# Recognition of Arabidopsis VPS39 by an antibody Fv

Vacuolar sorting protein 39 (VPS39) of Arabidopsis thaliana is a subunit of the HOPS membrane-tethering complex.

The target sequence, which may represent a single domain, is: PARIDAVESYGSKLFAGCYDGSLRIYSPPESSASDPSELHQETYVLEKTVAGFSKKPIVAMEVLASRELLLSLSESIAFHGLPNLETVAVITKAKGANAYSWDDRRGFLCFSRQKRVCVFKHDGGGGFVEVRDYGVPDTVKSISWCGENICLGIKKEYVILNTANGTLSEVFPSGRVAPPLVISLPSGELILGKENIGVFVDQNGKLLQTERICWSEAPTSIVIQNPYAIALLPRRVEVRLLRSPYPLIQTIVLQNIRRLVKSNNAV

The binder is an antibody Fv with heavy-chain (HC) and light-chain (LC) variable domains, and it starts as: VH: QITLKESGPTLVKPTQTLTLTCTVSGFSLSSYYVHWIRQPPGKALEWLGVIWSGDSTRYNAAFMSRLTITKDNSKNQVVLTMNNMDPVDTATYYCARDYYDWSGTYYYFDYWGQGTLVTVSS VL: DIQMTQSPSSLSASVGDRVTITCKASQDIDNYVAWYQQKPGKAPKLLIYDASNLETGVPDRFSGSGYGTDFTFTISSLQPEDIATYFCQQYDNLPLTFGQGTKLEIK

Predicted structure:
């Protein structure tokens, strides 16, 4: 009965990061087809539980398939080799990190902790090397790579951190009630949350278009599963097409989903 | 040659508004944070606020109701305006540049102005 | 706000002496501490950043150490030109805050 806070898939397997810090691995049943009593759903079977995978709840996970690594966010950020889950790295400086963004093409990790933004690079030799450490004037609430720079949602505004020289450029104010939310599109462009509205900007923070994606309430989380945007709202999940006029495709009523994760949002 | 120099009045009467100008040289205000910090006689330095390269500001909550920091990149100037001055605001006022290297800005100060003493008395 | 408590408030020492000044933070600030030297009538000068890294051009008789809440600044062999007030600064959180300073004098 462990609560699941993060879900991710790897090949045919499903990884579940739990509130108690355990990692649970599920696989599909090996049976093939058919069976007259098969009115029960085909469910994944618990294959393995890794107790003590993390000291704190696993709140996010990401499979980095091209590198055969599992990234997890809990008390800190850790990388484990796949498929055997051997520890590859623990980013000690990420203790207390509240958000991260991974740039798979370059092998760069950025994360926020209070008023710091740190950048690490996968060195190819099984480790991670600190590249940069930046101070920012307020607590970072949301973070995403935008090209080679970093877009941050801080206190009441969105800014772009220039990673080459550490300067911040203002984009625009965020909403007054909902916390800032930065979402990266597959194109490398961004959606920036402003209450219940998602504003589209390019990698320099310039407005891409005047049309906005509008949710029925301010989302707490958004996952892009092209061609869909999937938003977690206080009482439901809304699925909208990422094409103007961004029509609502589906609404799913919730019973205590705490956070969207990529694998959890397959619709 | 990176320099910062504070200028403005040295005597202000209670309730008046103080305006100080920090003139910078050797670096671009579009790229660096500039802070205002003051030191009352015999007391610790007090951080007042910062202006970002993108003109956004952050102020120490103790002063934010009466404090404004602005800049003019073309004039290389950062301006501190502080309303409703009181004798307790007597201090040496400094502007300072946030440290920078290729890894970013870290909120400690590699260059300071010489400071200007502002006395608030009737 | 993070309080930086510096001690001692003043110190007298002879040329050649080892001088030690401490700062204590009211909460864990990792290594986000800088140390400054301020001579009378002059602007502060950065000596140490990130608790232990020596700023370029600063003599190696100056050093710093510490992590978490307790930080130490040391002059290994005091020189006459080291007469100044020394203070620490935290930069883990805004507002930035400073120690009250240690006035160093030669006996």
């Amino acid at each position: 009965p462990a609560r699941i806070d993060a879900v991710e898939s790897y090949g045919s397997k499903l990884f579940a990061g739990c509130y108690d810090g355990s990692l649970r691995i599920y696989s599909p049943p090996e049976s093939s087809a058919s069976d007259p009593s098969e009115l029960h759903q085909e469910t994944y079977v618990l294959e393995k539980t890794v107790a003590g995978f993390s000291k704190k709840p696993i709140v996010a996970m990401e499979v980095l398939a091209s590198r055969e690594l599992l990234l997890s966010l809990s008390e800190s950020i850790a990388f484990h080799g796949l498929p055997n889950l051997e520890t590859v790295a623990v980013i000690t400086k990420a203790k207390g990190a509240n958000a991260y963004s991974w740039d798979d093409r370059r092998g760069f990790l950025c994360f926020s902790r209070q008023k710091r933004v740190c950048v690490f690079k996968h060195d190819g030799g099984g480790g991670f090397v600190e590249v940069r450490d930046y101070g920012v004037p307020d607590t970072v609430k949301s973070i995403s790579w935008c090209g080679e720079n970093i877009c941050l949602g801080i206190k009441k505004e969105y800014v772009i951190l220039n990673t080459a020289n550490g300067t911040l450029s203002e984009v625009f104010p965020s909403g007054r009630v909902a916390p800032p939310l930065v979402i990266s599109l597959p194109s490398g462009e961004l959606i920036l949350g402003k209450e219940n509205i998602g504003v589209f900007v390019d990698q320099n923070g310039k407005l891409l278009q005047t049309e906005r994606i509008c949710w029925s309430e301010a989302p707490t989380s958004i996952v892009i599963q092209n061609p869909y945007a999937i938003a977690l709202l206080p009482r439901r999940v809304e699925v909208r097409l990422l094409r103007s006029p961004y029509p609502l495709i589906q609404t799913i009523v919730l019973q205590n989903i705490r956070r969207l994760v990529k694998s959890n949002n397959a619709v | 040659q990176i320099t910062l120099k504070e200028s403005g009045p040295t005597l202000v009467k209670p309730t008046q508004t103080l305006t100080l100008t920090c003139t910078v040289s050797g670096f671009s205000l579009s790229s660096y944070y500039v802070h205002w910090i003051r030191q009352p006689p015999g007391k610790a330095l007090e951080w007042l606020g910062v202006i970002w390269s993108g003109d956004s500001t952050r102020y120490n909550a103790a002063f934010m109701s009466r404090l404004t920091i602005t800049k003019d990149n073309s004039k290389n100037q950062v301006v501190l305006t502080m309303n409703n001055m009181d004798p307790v605001d007597t201090a040496t006022y400094y502007c300072a540049r946030d440290y920078y290297d290729w890894s970013g800005t870290y909120y400690y100060f590699d260059y300071w102005g010489q400071g200007t003493l502002v006395t608030v008395s009737s | 706000d993070i309080q930086m408590t510096q001690s001692p408030s003043s110190l007298s020492a002879s040329v050649g002496d080892r001088v030690t000044i401490t700062c204590k933070a009211s909460q864990d600030i990792d290594n986000y501490v800088a140390w400054y030297q301020q001579k009378p009538g002059k602007a502060p000068k950065l000596l140490i950043y990130d608790a232990s890294n020596l700023e370029t051009g600063v003599p190696d008789r100056f050093s710093g150490s510490g992590y978490g809440t307790d930080f130490t600044f040391t002059i290994s062999s005091l020189q006459p030109e080291d007469i100044a007030t020394y203070f620490c600064q935290q930069y883990d959180n805004l507002p930035l805050t400073f120690g009250q300073g240690t006035k160093l004098e030669i006996k």

The site combines strands and loops. The strands carry hydrophobic F172, I197, V199 and V201 along with charged E157 and K194, while the loops bear many polar residues, including K156, R176, E195, N196, R212 and E217.

Numbering is sequential along each chain. Binder residues are marked HC or LC, and unmarked residues belong to VPS39. Each round mutates the template, meaning the best design so far. All structures and binding effects here are model predictions, not experimental findings.

## Round 1: HC D55G/S103P

With HC D55G/S103P, predicted binding rises sharply. The starting Fv has no reliably placed binding mode, whereas this variant settles onto the site. HC P103, in the third heavy-chain binding loop (CDR-H3), rests against F172, K194 and V199, and its backbone hydrogen-bonds to R212. HC G55, in CDR-H2, just grazes S216.

Proline may stiffen its loop while offering a nonpolar ring, and glycine may help by removing an acid near E217, but their contributions cannot be separated. Both enter the template.

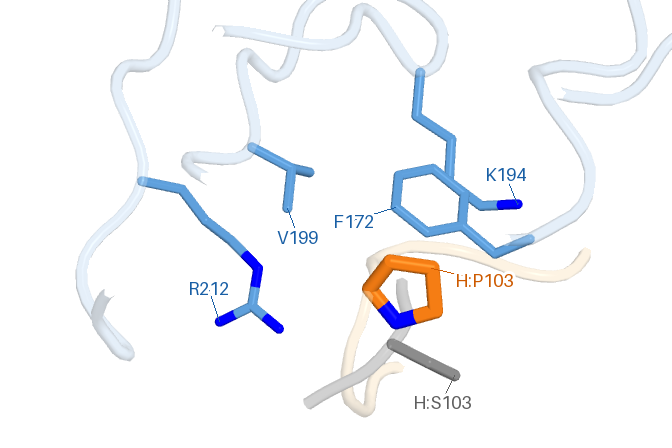
HC S103P beside F172, K194, V199 and R212, with the old binder laid onto the new pose, the old side chain gray, the new one orange and target residues blue. In every panel, a dashed line is a polar contact in that particular model; the discussion ignores those that don't recur across predictions.

## Round 2: HC T105L

Judged against the template, the HC T105L variant has a looser predicted hold. In CDR-H3, threonine only brushes K194, E195 and I197, while leucine presses against K194 and I197. Although HC W102 gains contact with V199 and V201, HC Y100 loses its contact with I197 and its hydrogen bond to R212. The longer side chain may displace a neighbour to make room for itself. The template is unchanged.

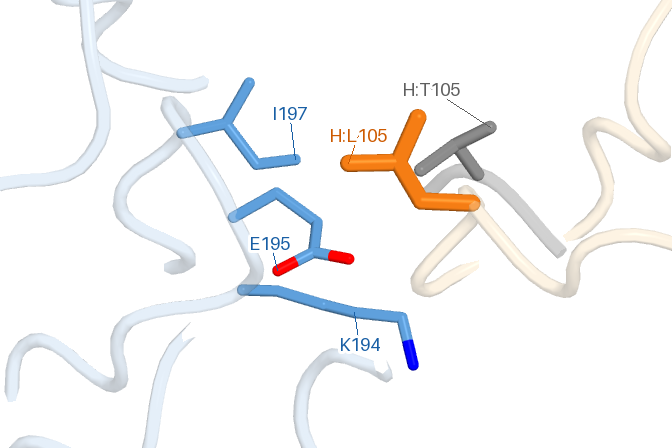
HC T105L with target residues K194, E195 and I197.

## Round 3: HC D101E

Under HC D101E, the interaction is predicted to be essentially unaffected. Either acid at this CDR-H3 position makes only glancing contact with R212, so the extra methylene appears to offer little. Elsewhere, HC W102 gains hydrophobic contacts and HC R58 loses its salt bridge to E217. The mutation is not kept.

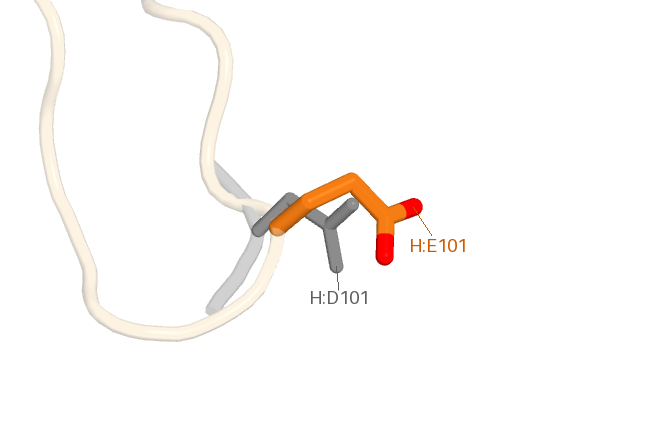
HC D101E, with no target residue near enough to draw.

## Round 4: HC G54L and LC N93D

Should the binder carry HC G54L and LC N93D, its affinity is expected to fall. The CDR-H2 leucine lies against C214, W215 and S216, which glycine scarcely reaches. In CDR-L3, aspartate turns a hydrogen bond with K156 into a salt bridge.

Both look like local gains, yet HC P103 loses its backbone bond to R212 and HC Y100 leaves I197. Bulk in place of glycine may shift the fit, though neither mutation is tested alone. The template stands.

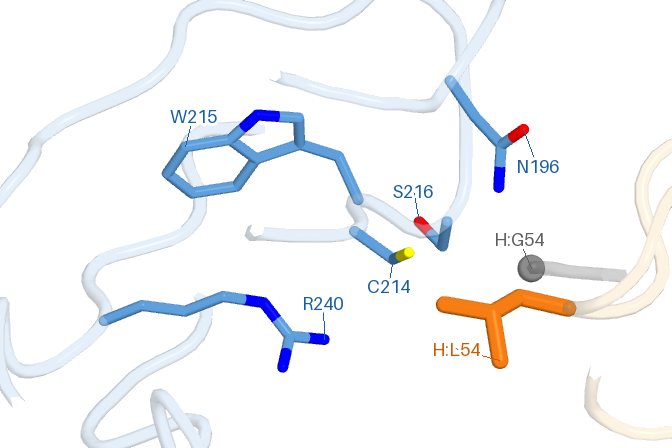
HC G54L with target residues N196, C214, W215 and S216.

## Round 5: HC S31D

On trying HC S31D, modelled binding drops. Neither serine nor aspartate at this CDR-H1 position makes a lasting target contact. Farther away, HC S56 and HC R58 release E217, while light-chain acids gain salt bridges to K155 and K156. The local contacts do not explain the decline, and serine stays.

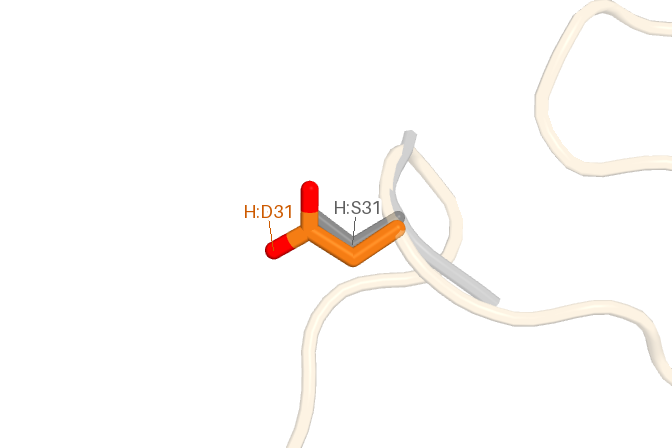
HC S31D, with no target residue within drawing range.

## Round 6: HC T105V/Y106E

Compared with the template, HC T105V/Y106E has a slightly firmer predicted hold. Valine, close to threonine in shape, turns a marginal touch on I197 into nonpolar packing. HC E106 forms a salt bridge with K194, where tyrosine has no stable partner.

In exchange, HC Y100 loses R212 and HC P103 loses V199, which may limit the gain. Valine perhaps fits where leucine is too large, but the new ion pair could also account for the result. Both mutations are carried forward.

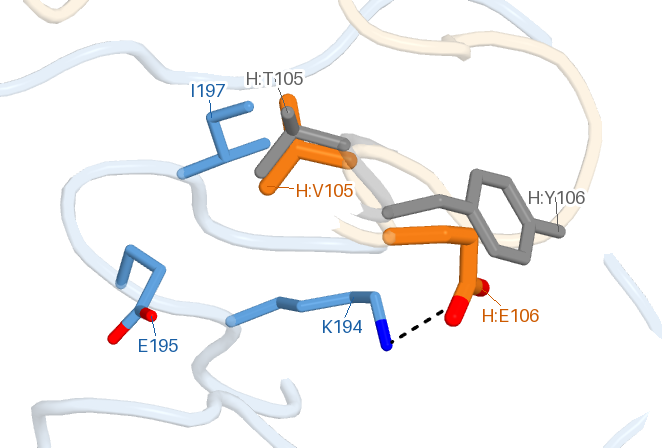
HC T105V/Y106E with target residues K194, E195 and I197.

## Round 7: HC R58H and LC D92Y

Under HC R58H and LC D92Y, the modelled interaction is disfavoured. In CDR-H2, histidine contacts V177 but lacks arginine's salt bridge to E217. In CDR-L3, tyrosine leans on K156, giving up aspartate's salt bridge to R176 and a backbone hydrogen bond with K156. Ring packing seems a poor substitute for charge pairing on these loops, despite new contacts elsewhere. Neither mutation is retained.

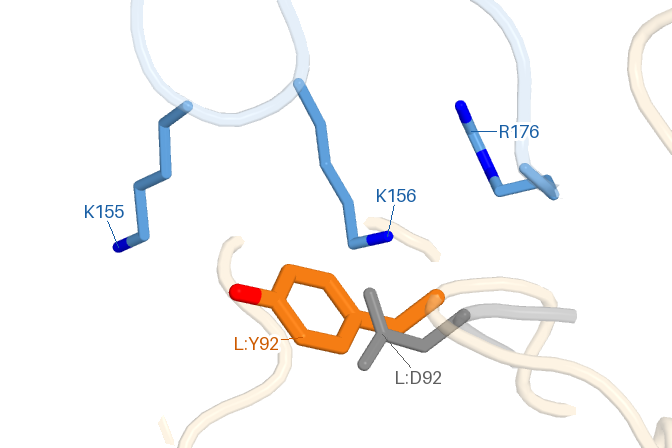
LC D92Y with target residues K155, K156 and R176.

## Round 8: HC P103Y and LC D30I/Y32Q

If the binder carries HC P103Y and LC D30I/Y32Q, its predicted affinity falls steeply. HC Y103 still meets F172 and makes a backbone bond to K194, but loses proline's packing against K194 and backbone bond to R212. Its neighbour HC W102 comes away from F172.

In CDR-L1, LC Q32 hydrogen-bonds to R176, replacing an aromatic ring that covers P173 and R176. LC position 30 has no consistent contact before or after. Weakened packing in both chains plausibly underlies the loss, and the template remains.

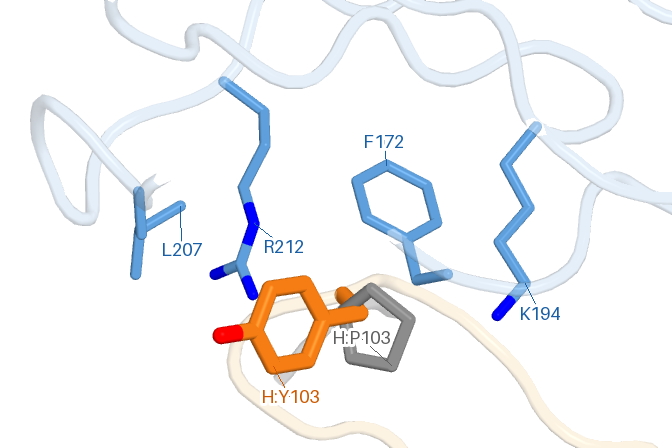
HC P103Y with target residues F172, K194, L207 and R212.

## Round 9: HC S53T/E106Y and LC N93D

With HC S53T/E106Y and LC N93D, computed binding rises. HC T53, in CDR-H2, preserves serine's hydrogen bond to N196 and adds a methyl group. Restoring HC Y106 gives up the K194 salt bridge, which is evidently dispensable here. LC D93 again converts a hydrogen bond with K156 into an ion pair.

Meanwhile, HC W102 gains V199 and T210, and R212 exchanges a backbone bond with HC D101 for one with HC S31. No single mutation can claim the gain, although it casts suspicion on HC G54L in round 4. This variant becomes the template.

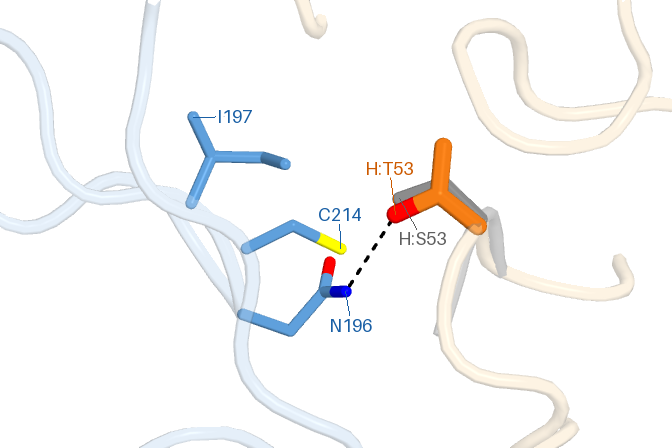
HC S53T with target residues N196, I197 and C214.

## Round 10: HC S31N/T53S and LC E55Q

Set against the template, HC S31N/T53S with LC E55Q gives a predicted hold that is neither clearly firmer nor looser. HC N31 keeps the bond to R212, which uses the binder's backbone, and HC S53 keeps the bond to N196. LC position 55, in CDR-L2, engages nothing steadily in either form. These conserved contacts fit the outcome, and the template is unchanged.

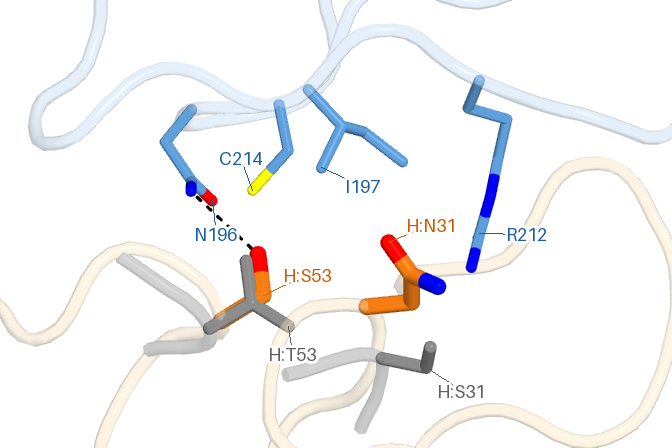
HC S31N/T53S with target residues N196, I197, R212 and C214.

## Round 11: HC W52T/Y107D

Under HC W52T/Y107D, the computed interaction is strongly disfavoured. In the template, HC W52 of CDR-H2 spreads across V177, E195, N196 and A218, while HC Y107 of CDR-H3 lies against R176 and E195 and hydrogen-bonds to the latter.

The variant adopts a different pose. HC T52 finds no stable partner, and HC D107 pairs with R113 and hydrogen-bonds to Q114, outside the site. Removing both rings and introducing an acid near E195 probably undermines the original fit. The variant is discarded.

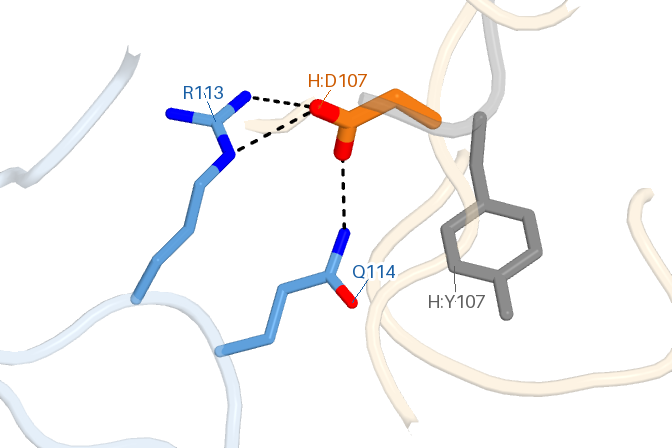
HC Y107D with target residues R113 and Q114, the old binder superimposed on the new pose.

## Round 12: LC D92E

Should the binder carry LC D92E, its affinity is expected to hold roughly steady. The backbone bond to K156 persists, while the longer acid moves its salt bridge from R176 to K156. This basic patch seems able to accommodate either reach. Aspartate stays in the template.

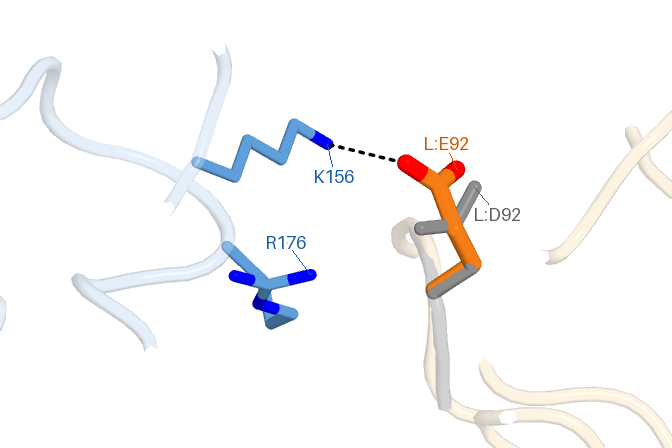
LC D92E with target residues K156 and R176.

## Round 13: HC S31D/T53S and LC E55Q

On trying HC S31D/T53S with LC E55Q, modelled binding stays about level. HC D31 retains the backbone bond to R212, HC S53 still bonds to N196, and LC Q55 remains unengaged. The contrast with round 5 suggests that the cost of HC S31D depends on the surrounding design. None of these mutations is adopted.

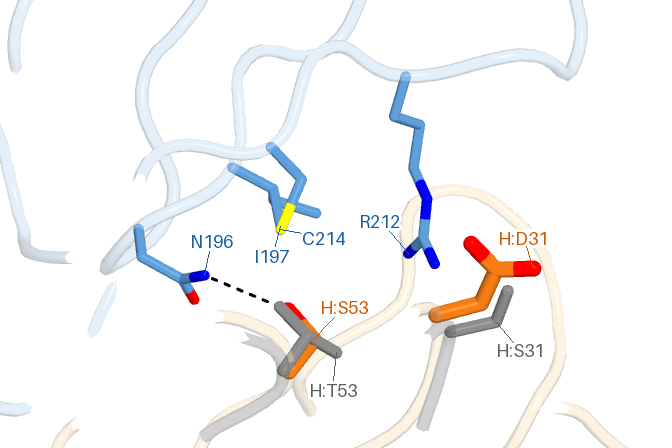
HC S31D/T53S with target residues N196, I197, R212 and C214.

## Round 14: LC E55Q

Relative to the template, LC E55Q alone leaves the predicted hold much the same. Neither the acid nor the amide has a regular target partner. The salt bridge from HC R58 to E217 disappears without evident cost, as in round 3. The template stays.

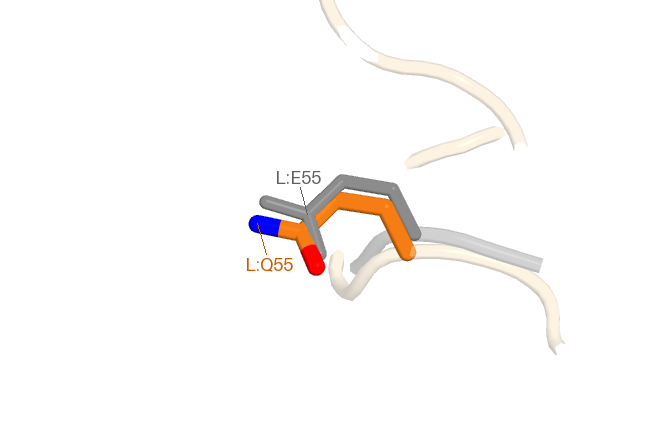
LC E55Q, with no target residue close enough to show.

## The resulting Fv

The best design overall comes from round 9 and carries HC S53T/D55G/S103P/T105V and LC N93D. Its predicted binding is far better than that of the starting Fv, and its interface is modelled with confidence.

Its sequence is: VH: QITLKESGPTLVKPTQTLTLTCTVSGFSLSSYYVHWIRQPPGKALEWLGVIWTGGSTRYNAAFMSRLTITKDNSKNQVVLTMNNMDPVDTATYYCARDYYDWPGVYYYFDYWGQGTLVTVSS VL: DIQMTQSPSSLSASVGDRVTITCKASQDIDNYVAWYQQKPGKAPKLLIYDASNLETGVPDRFSGSGYGTDFTFTISSLQPEDIATYFCQQYDDLPLTFGQGTKLEIK

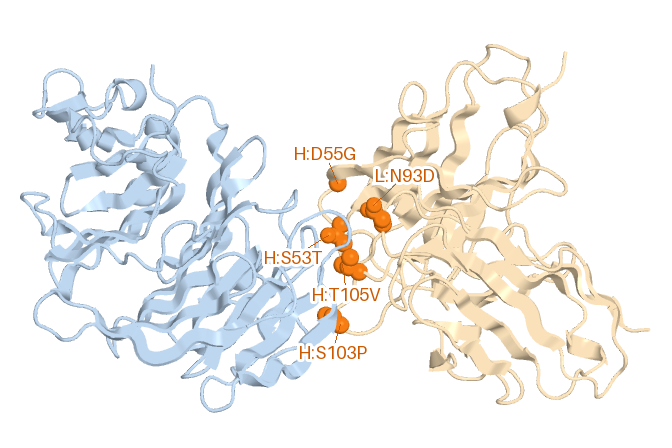
The whole final complex, with VPS39 pale blue, the Fv pale orange and side chains that differ from the start as orange spheres.

## What VPS39 wants from a binder

The predictions favour a nonpolar CDR-H3 tip, with HC W102 over F172, V199, V201 and L207, HC P103 beside it and compact HC V105 against K194. They also favour aromatic rings at HC W52 and HC Y107 around E195, and at LC Y32 over P173 and R176.

Around this core, the preferred design places acids at LC positions 92 and 93, facing R176 and K156, and a small hydroxyl residue at HC position 53 for N196. HC S56 and HC R58 meet E217, although that salt bridge appears expendable. Conservative changes at HC position 101 and LC positions 55 and 92 make little predicted difference.

The models argue against leucine at HC position 105 and, less certainly, bulk at HC position 54 or trading charged contacts for rings. The largest predicted losses come from combined mutations that replace the contacting aromatics and HC P103, so these are best preserved.